# Side-chain swaps in a nanobody against a DUF1311 protein

The target is a DUF1311 domain-containing protein from Gammaproteobacteria.

Target sequence: MRFLLVFNLVLMSFCAQAQEREIPEDCEVLEGWVTVWIDQVRQAREQIINLKMEGQAPDSDLESKYEYVKYESERFSKAFETRCNSQGFQAQN

Starting nanobody, numbered sequentially rather than by an antibody scheme: QLQLVESGGGLVQAGGSMRLSCAASRNIINFVVGWHRQAPGKQRELVAKIEGSSTDYADSVKGRFTISRDNTKNTVYLQMNSLKVEDTAVYYCAAVDSFTPNDYWGQGTQVTVSS

Modelled complex:
């Protein structure tokens, strides 16, 4: 049995702990990030739509990027609504 | 789940006109909808698409083909004028959901342009 197979299993376990981006506490900064994530979701979605209208499929990297930015968008937007709505900030998404 | 059914194809003389219909099984207001064609021995090509009120056409059909939509009937149309023998193909309707970008395809309708 190859030594690389065992080593790869250990690395895959540690890679499952890839860091999540920290959500800022400042509501103005957080609002800025919500805007960034919403834009990233829109851009990735448009790329996928354009490919499919040309009869193509997105590759796994584009699909993974789309799922990632959707996840971050939802996470930051919920934090913003929870922390910042009562401070006069308007929920965006 | 979206189902698309094309109709309106058939035999037409060069210089003639024909209208294709794509009937959707549900509301398609939030879809990008397009017509593709595939001639024998050739790759499938997008000929027209519509998103909202925005339309776009392949150069080979500009000025001759018009895509339109009737959202009350869940139907997209392709009006084809000044038909040429080169327009002979199977025409497919395709739709892509703008929010969860899944694609859906019809079974196709044959258009044959005779000289």
């Amino acid at each position: 049995m190859r030594f690389l197979l065992v080593f790869n299993l250990v690395l895959m376990s540690f890679c499952a702990q890839a860091q999540e981006r920290e959500i800022p506490e400042d509501c103005e900064v957080l609002e800025g990030w919500v805007t960034v994530w919403i834009d990233q979701v829109r851009q990735a979605r448009e790329q996928i739509i354009n490919l499919k209208m040309e009869g193509q499929a997105p590759d796994s990297d584009l699909e993974s990027k789309y799922e990632y930015v959707k996840y971050e968008s939802e996470r930051f937007s919920k934090a913003f609504e929870t922390r910042c709505n009562s401070q006069g900030f308007q929920a965006q998404n | 789940q979206l189902q698309l059914v094309e109709s309106g194809g058939g035999l037409v003389q060069a210089g003639g006109s024909m209208r294709l219909s794509c009937a959707a099984s549900r509301n398609i207001i939030n879809f990008v909808v397009g017509w593709h064609r595939q001639a024998p021995g050739k790759q499938r090509e997008l000929v027209a698409k519509i998103e909202g009120s925005s339309t776009d056409y392949a150069d080979s059909v500009k000025g001759r083909f018009t895509i339109s939509r009737d959202n009350t009937k869940n139907t997209v149309y392709l009006q084809m004028n000044s038909l040429k023998v080169e327009d002979t193909a199977v025409y497919y309707c395709a739709a892509v959901d703008s929010f969860t970008p899944n694609d859906y395809w019809g079974q196709g309708t044959q258009v044959t342009v005779s000289s």

Every structure and binding effect described here is a computed prediction, not a measurement.

## 1. Pro101 to Ala

Due to the swap of Pro101 to Ala in CDR3, the predicted interaction is reinforced. Proline lies against the target's Arg45, Ile48 and Tyr66. Alanine keeps only the Ile48 contact and the backbone hydrogen bond to target Lys52, so contacts alone do not explain the gain. Perhaps the loop settles better without the ring. This mutant becomes the current lead.

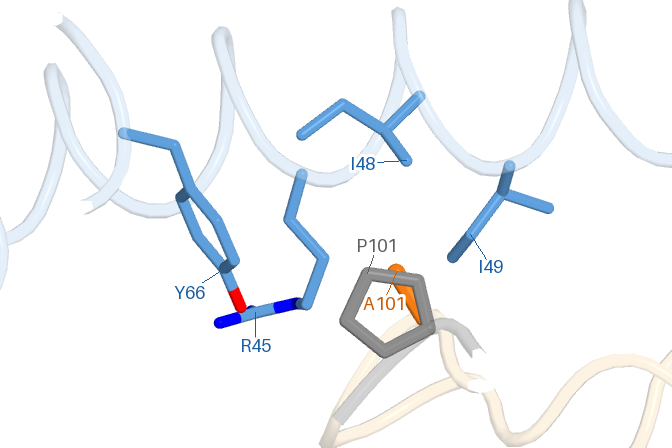
Pro101 to Ala, with the old side chain in gray, the new one in orange, and target Arg45, Ile48, Ile49 and Tyr66 in blue. The close-ups each come from a single predicted structure, whose polar contacts are dashed; the discussion ignores those that don't recur across predictions.

## 2. Asp103 to Trp

Carrying Asp103 to Trp in CDR3, the binder is predicted to bind far more weakly than the current lead. Aspartate rests against target Lys52 and forms a salt bridge with it, whereas the mutant cannot be placed reliably on the target. Lost charge, added bulk or both could be responsible. Asp103 stays.

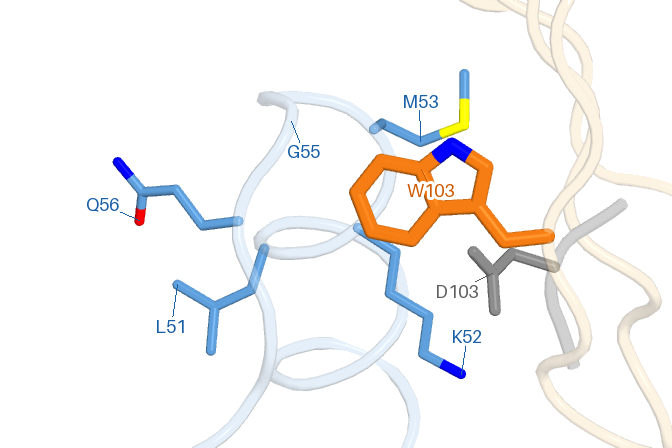
Asp103 to Trp, with target Leu51, Lys52, Met53, Gly55 and Gln56.

## 3. Val33 to Met and Phe99 to Asp

With Val33 to Met in CDR1 and Phe99 to Asp in CDR3, the binder is expected to rank above the current lead. Before and after, position 33 only grazes target Met53, and position 99 only grazes target Arg45 and Tyr66. An acid near Arg45 may be favorable, but no salt bridge appears, and neither swap can be credited alone. Both are carried forward.

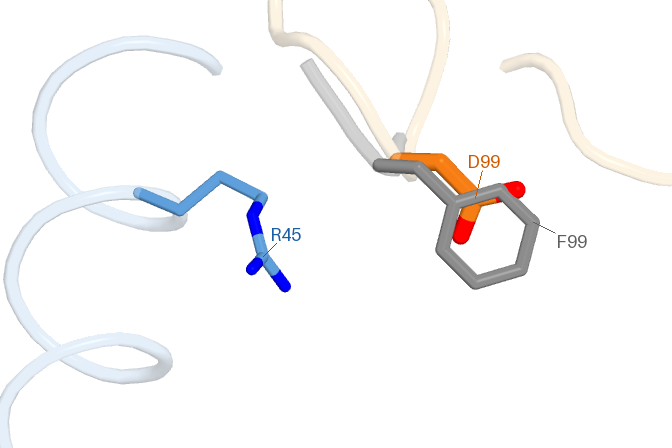
Phe99 to Asp, with target Arg45.

## 4. Asp103 to Asn

Changing Asp103 to Asn makes essentially no difference to predicted binding. The amide still lies against target Lys52, with a hydrogen bond replacing the salt bridge. Charge therefore seems dispensable here if a compact polar group remains, which suggests that tryptophan's trouble is its size or shape. The current lead keeps aspartate.

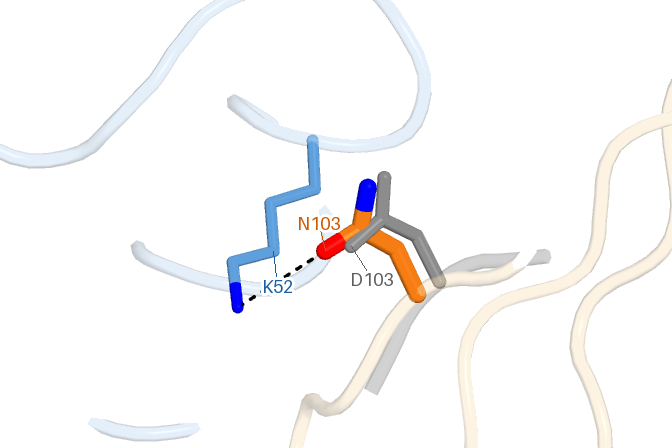
Asp103 to Asn, with target Lys52.

## 5. Gly34 to Ile and Val96 to Gln

Introducing Gly34 to Ile in CDR1 and Val96 to Gln in CDR3 sharply lowers predicted affinity. In the current lead, Val96 nestles among the target's Ile49, Lys52 and Met53, while Gly34 just brushes that methionine. The mutant has no dependable binding mode. Glutamine may be too long and polar for this greasy patch, or isoleucine may crowd it. Neither is kept.

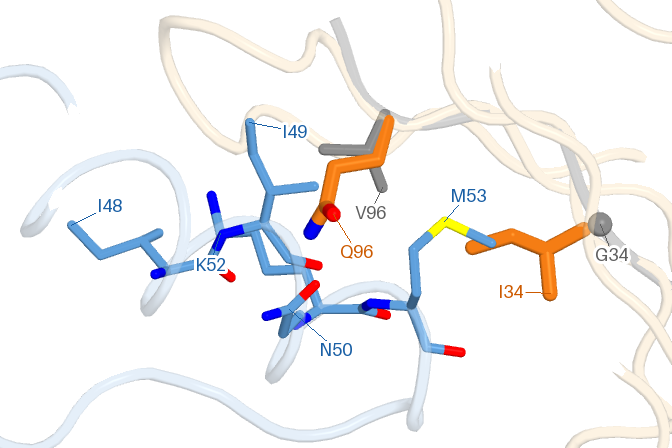
Val96 to Gln and Gly34 to Ile, laid onto the earlier design's pose, with target Ile48, Ile49, Asn50, Lys52 and Met53.

## 6. Ser98 to Asp and Asp103 to Pro

For the mutant combining Ser98 to Asp and Asp103 to Pro, both in CDR3, modelled binding deteriorates badly. Ser98 only skims target Arg45 and Ile49, while Asp103 pairs with target Lys52. Proline cannot offer the lysine a polar side chain and also restricts the backbone. That makes it a plausible culprit, but no convincing complex emerges and Asp98 may share the blame. Both are dropped.

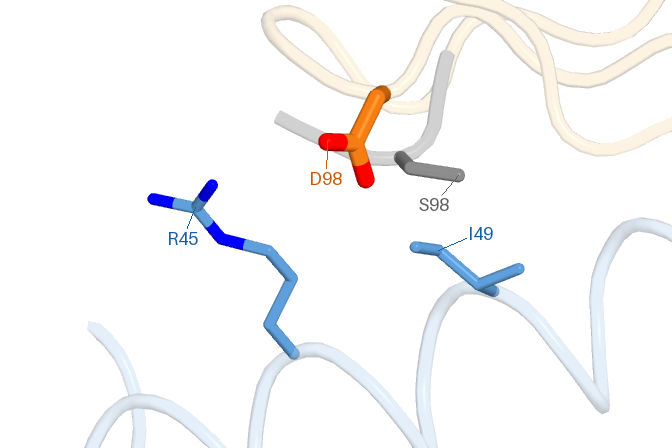
Ser98 to Asp, with target Arg45 and Ile49.

## 7. Glu51 to Ala and Ser98 to Thr

Due to Glu51 to Ala in CDR2 and Ser98 to Thr in CDR3, the predicted interaction is undermined. Position 51 has no lasting target contact in either form, and threonine, like serine, hardly reaches target Arg45 and Ile49. Elsewhere, binder Leu46 gains contact with target Glu54, and binder Lys49 with target Met53, so the contacts do not account for the loss. The current lead stands.

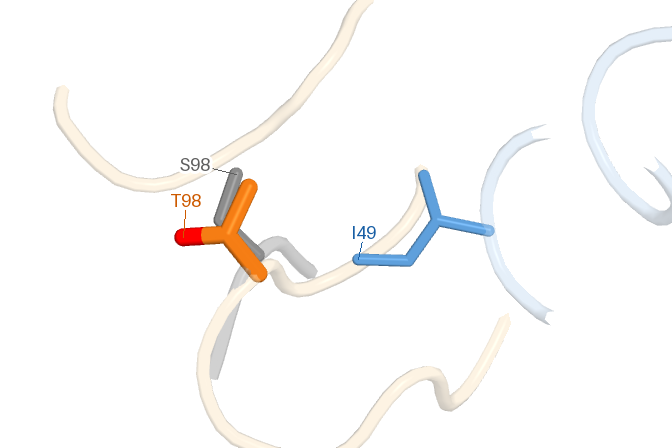
Ser98 to Thr, with target Ile49.

## 8. Asp99 to Glu and Asp103 to Tyr

Carrying Asp99 to Glu and Asp103 to Tyr, the binder forms a much weaker predicted interaction than the current lead, with no trustworthy placement. The first swap lengthens an acid on the fringe of target Arg45 and Tyr66. The second replaces the partner of target Lys52 with an aromatic ring. The tryptophan result makes tyrosine the likelier cause, though this pair cannot prove it. Neither is retained.

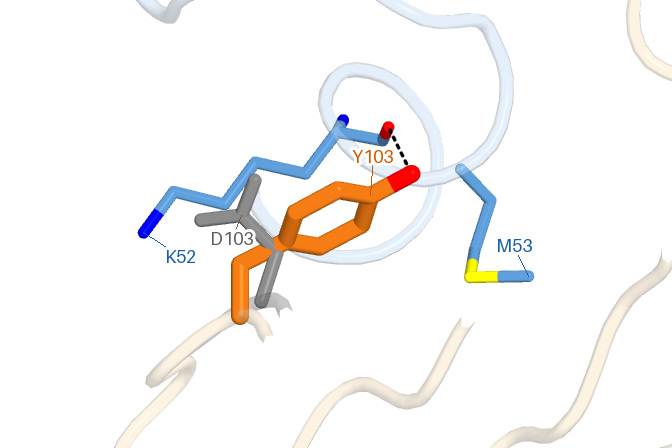
Asp103 to Tyr, with target Lys52 and Met53.

## 9. Val32 to Trp

With Val32 to Trp in CDR1, the binder is expected to rank alongside the current lead. Valine leans on target Met53, and the indole reaches target Ile49 as well. Binder Lys49 also picks up contact with target Met53 and a salt bridge to target Glu54. There seems to be room for bulk here, but the added contacts bring no clear benefit, and the swap is not adopted.

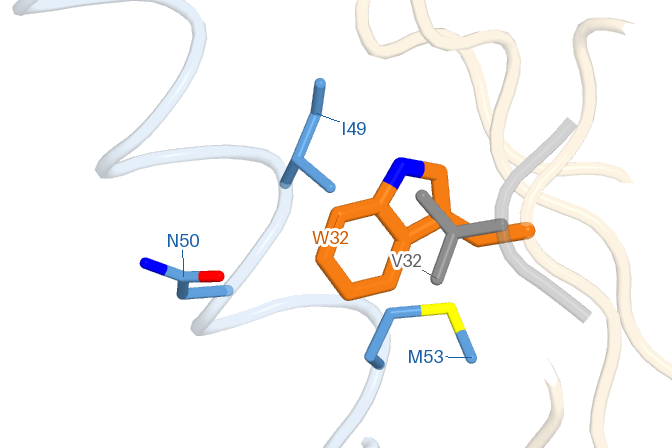
Val32 to Trp, with target Ile49, Asn50 and Met53.

## 10. Val32 to Leu and Ser53 to Thr

Together, Val32 to Leu in CDR1 and Ser53 to Thr in CDR2 make predicted binding stronger. Leucine keeps valine's contact with target Met53 and extends to target Ile49, while binder Lys49 also settles against that methionine. Binder position 53 makes no persistent contact either way. Leucine may fit this hydrophobic surface more comfortably than tryptophan, although an indirect effect of threonine is possible. Both enter the current lead.

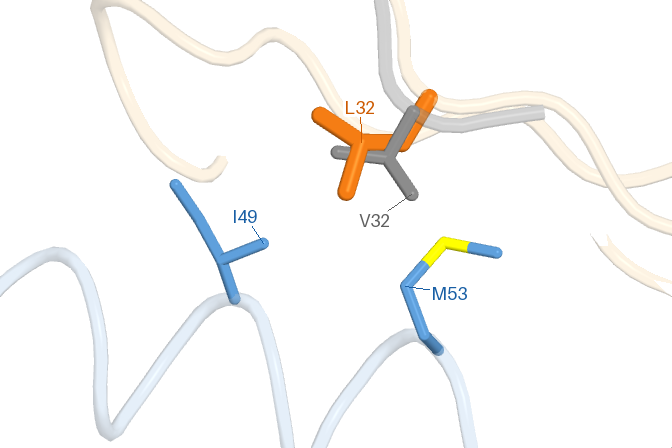
Val32 to Leu, with target Ile49 and Met53.

## 11. Glu51 to Arg and Ser98 to Leu

Introducing Glu51 to Arg and Ser98 to Leu raises predicted affinity. Where glutamate has no steady partner, arginine forms a salt bridge with target Glu46. Position 98 trades the backbone hydrogen bond it now makes to target Arg45 for hydrophobic contact with target Ile49, which binder Leu32 relinquishes. Binder Leu46 also meets target Met53, and binder Lys49 pairs with target Glu54. Charge matching and packing may both contribute, and both swaps are carried forward.

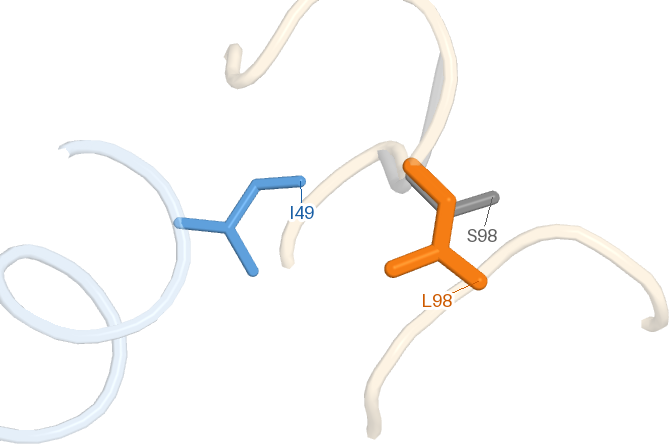
Ser98 to Leu, with target Ile49.

## 12. Arg51 to Lys and Thr100 to Arg

For the mutant with Arg51 to Lys in CDR2 and Thr100 to Arg in CDR3, computed binding deteriorates. Lysine keeps the positive charge but loses the salt bridge to target Glu46, perhaps lacking arginine's reach and hydrogen-bonding geometry. Position 100 merely shifts its glancing contact from target Tyr66 to target Arg45, though that brings like charges together. Either swap could be costly, and neither is kept.

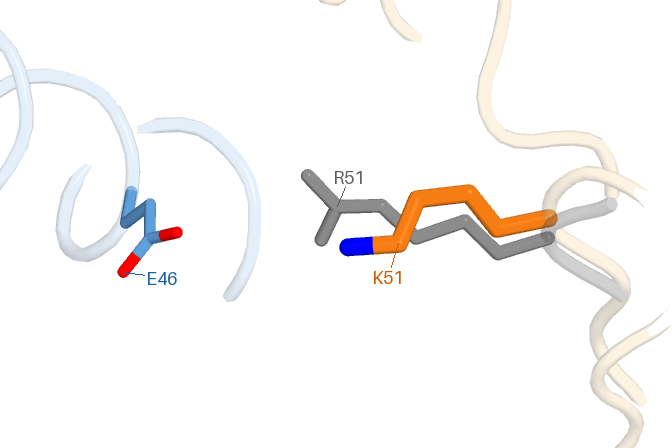
Arg51 to Lys, with target Glu46.

## 13. Leu32 to Val and Arg51 to Glu

Due to the reversions Leu32 to Val and Arg51 to Glu, the modelled interaction weakens. Valine still sits against target Met53, but position 51 loses its bridge to target Glu46. Binder Leu46 also leaves target Met53, and binder Lys49 loses its bridge to target Glu54. This again points toward a role for Arg51, without isolating it. The current lead is unchanged.

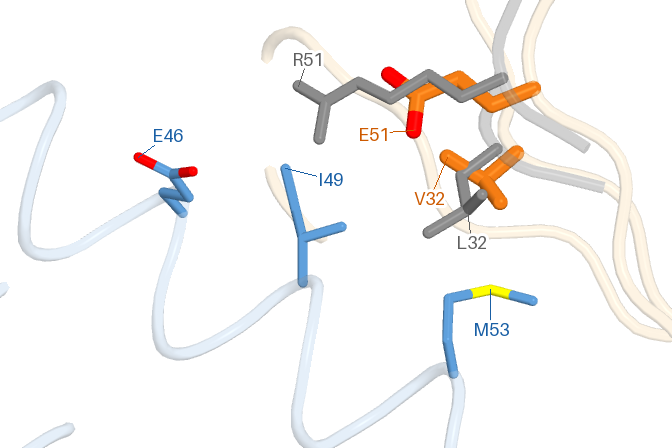
Leu32 to Val and Arg51 to Glu, with target Glu46, Ile49 and Met53.

## 14. Ala95 to Lys and Asp99 to Tyr

Carrying Ala95 to Lys and Asp99 to Tyr in CDR3, the binder is predicted to hold the target far more weakly than the current lead does. Ala95 has only marginal contact with target Met53, as Asp99 does with target Arg45 and Tyr66, yet the mutant finds no reliable orientation. A long, charged residue beside binder Val96 might disturb the packing, or tyrosine might reshape the loop. Both are discarded.

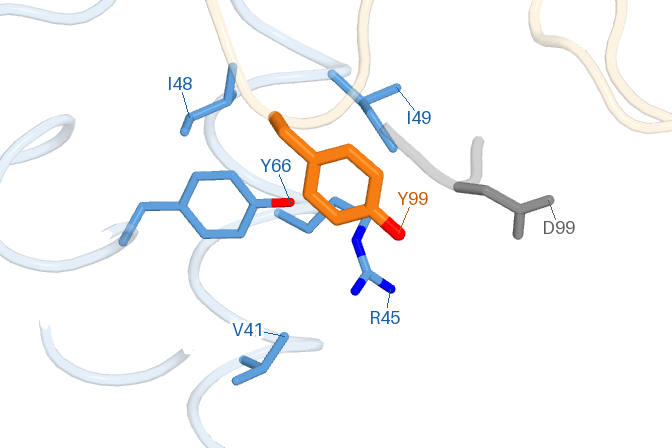
Asp99 to Tyr, laid onto the earlier design's pose, with target Val41, Arg45, Ile48, Ile49 and Tyr66.

## 15. Ala95 to Gly and Asn102 to Asp

With Ala95 to Gly and Asn102 to Asp in CDR3, the binder is expected to rank about level with the current lead. Positions 95 and 102 still only brush target Met53 and Lys52, respectively, and the new acid forms no salt bridge. Binder Leu32 regains contact with target Ile49 without evident benefit. The pair appears tolerated but is not taken up.

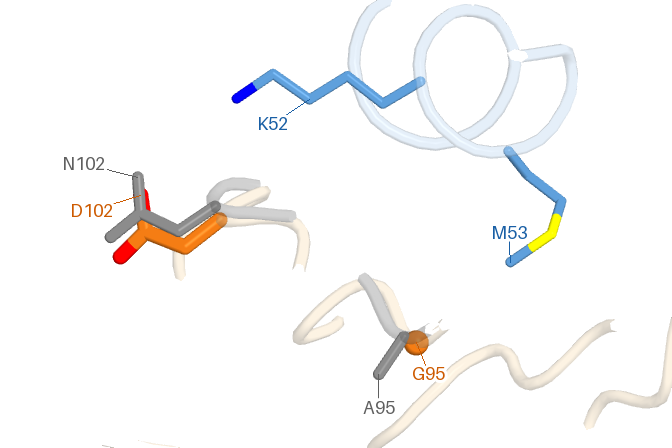
Ala95 to Gly and Asn102 to Asp, with target Lys52 and Met53.

## 16. Ala101 to Gly

Changing Ala101 to Gly makes predicted binding much weaker. The backbone hydrogen bond to target Lys52 survives, but contact with target Ile48 disappears along with the methyl group. Since proline also touches Ile48 yet fares worse than alanine, the position seems to suit a small nonpolar side chain on a backbone neither locked nor floppy. Alanine stays.

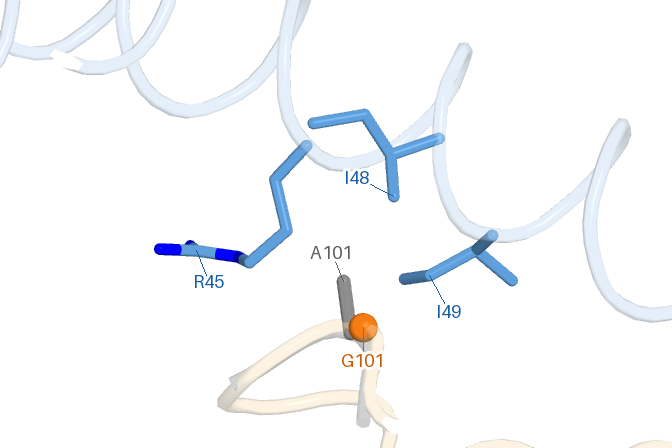
Ala101 to Gly, with target Arg45, Ile48 and Ile49.

## 17. Val96 to Thr

Introducing Val96 to Thr greatly reduces predicted affinity. Valine fits against target Ile49, Lys52 and Met53, whereas the mutant yields no credible complex. Threonine has nearly the same shape, with a hydroxyl replacing a methyl, so the likely penalty is burying a polar group in a nonpolar site. Valine is retained.

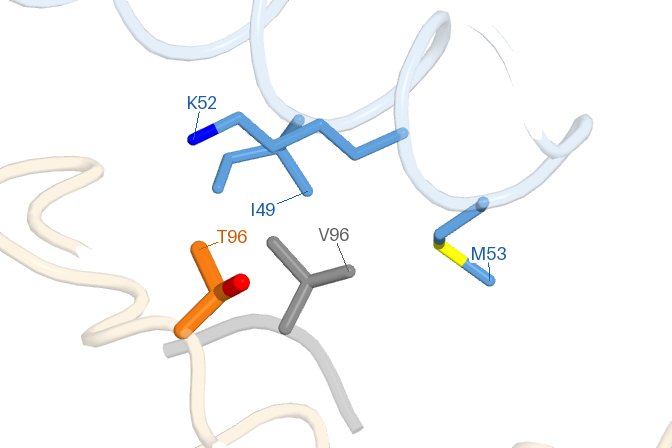
Val96 to Thr, with target Ile49, Lys52 and Met53.

## What this target wants from a binder

The best design overall is mutant 11, predicted to bind far better than the starting nanobody, with moderate confidence in its interface. It carries Val32 to Leu, Val33 to Met, Glu51 to Arg, Ser53 to Thr, Ser98 to Leu, Phe99 to Asp and Pro101 to Ala.

Final sequence: QLQLVESGGGLVQAGGSMRLSCAASRNIINFLMGWHRQAPGKQRELVAKIRGTSTDYADSVKGRFTISRDNTKNTVYLQMNSLKVEDTAVYYCAAVDLDTANDYWGQGTQVTVSS

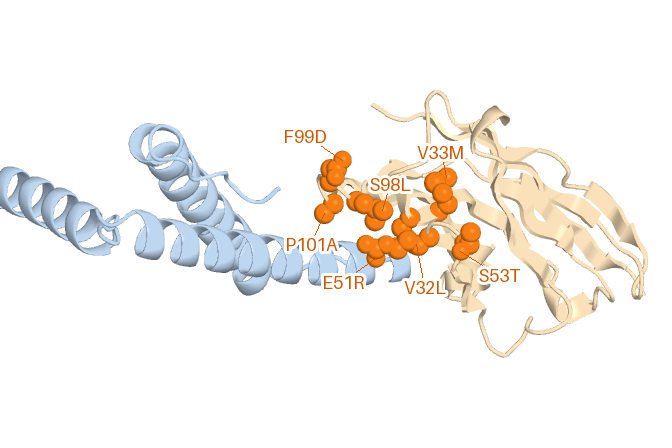
The whole final complex, with the target in pale blue, the binder in pale orange, and side chains that differ from the start as orange spheres.

The predictions favor nonpolar cover for the helical surface formed by the target's Ile48, Ile49, Lys52 and Met53. The clearest evidence is for binder Val96 and Ala101, each tested alone. Binder Leu32 and Leu98 extend that cover, though each arrives with a second swap. In the framework, His36 hydrogen-bonds to the backbone of target Met53, Leu46 lies against the same residue, and Trp105 rests on target Gly55.

Around this patch, the predictions favor complementary polar groups: binder Arg51 for target Glu46, binder Lys49 for target Glu54, and a compact aspartate or asparagine at 103 for target Lys52.

They disfavor a polar residue at binder position 96, glycine or proline at 101, and tryptophan at 103. On the weaker evidence of paired swaps, they also caution against tyrosine or proline at 103, replacing Arg51, and enlarging Gly34 or Ala95.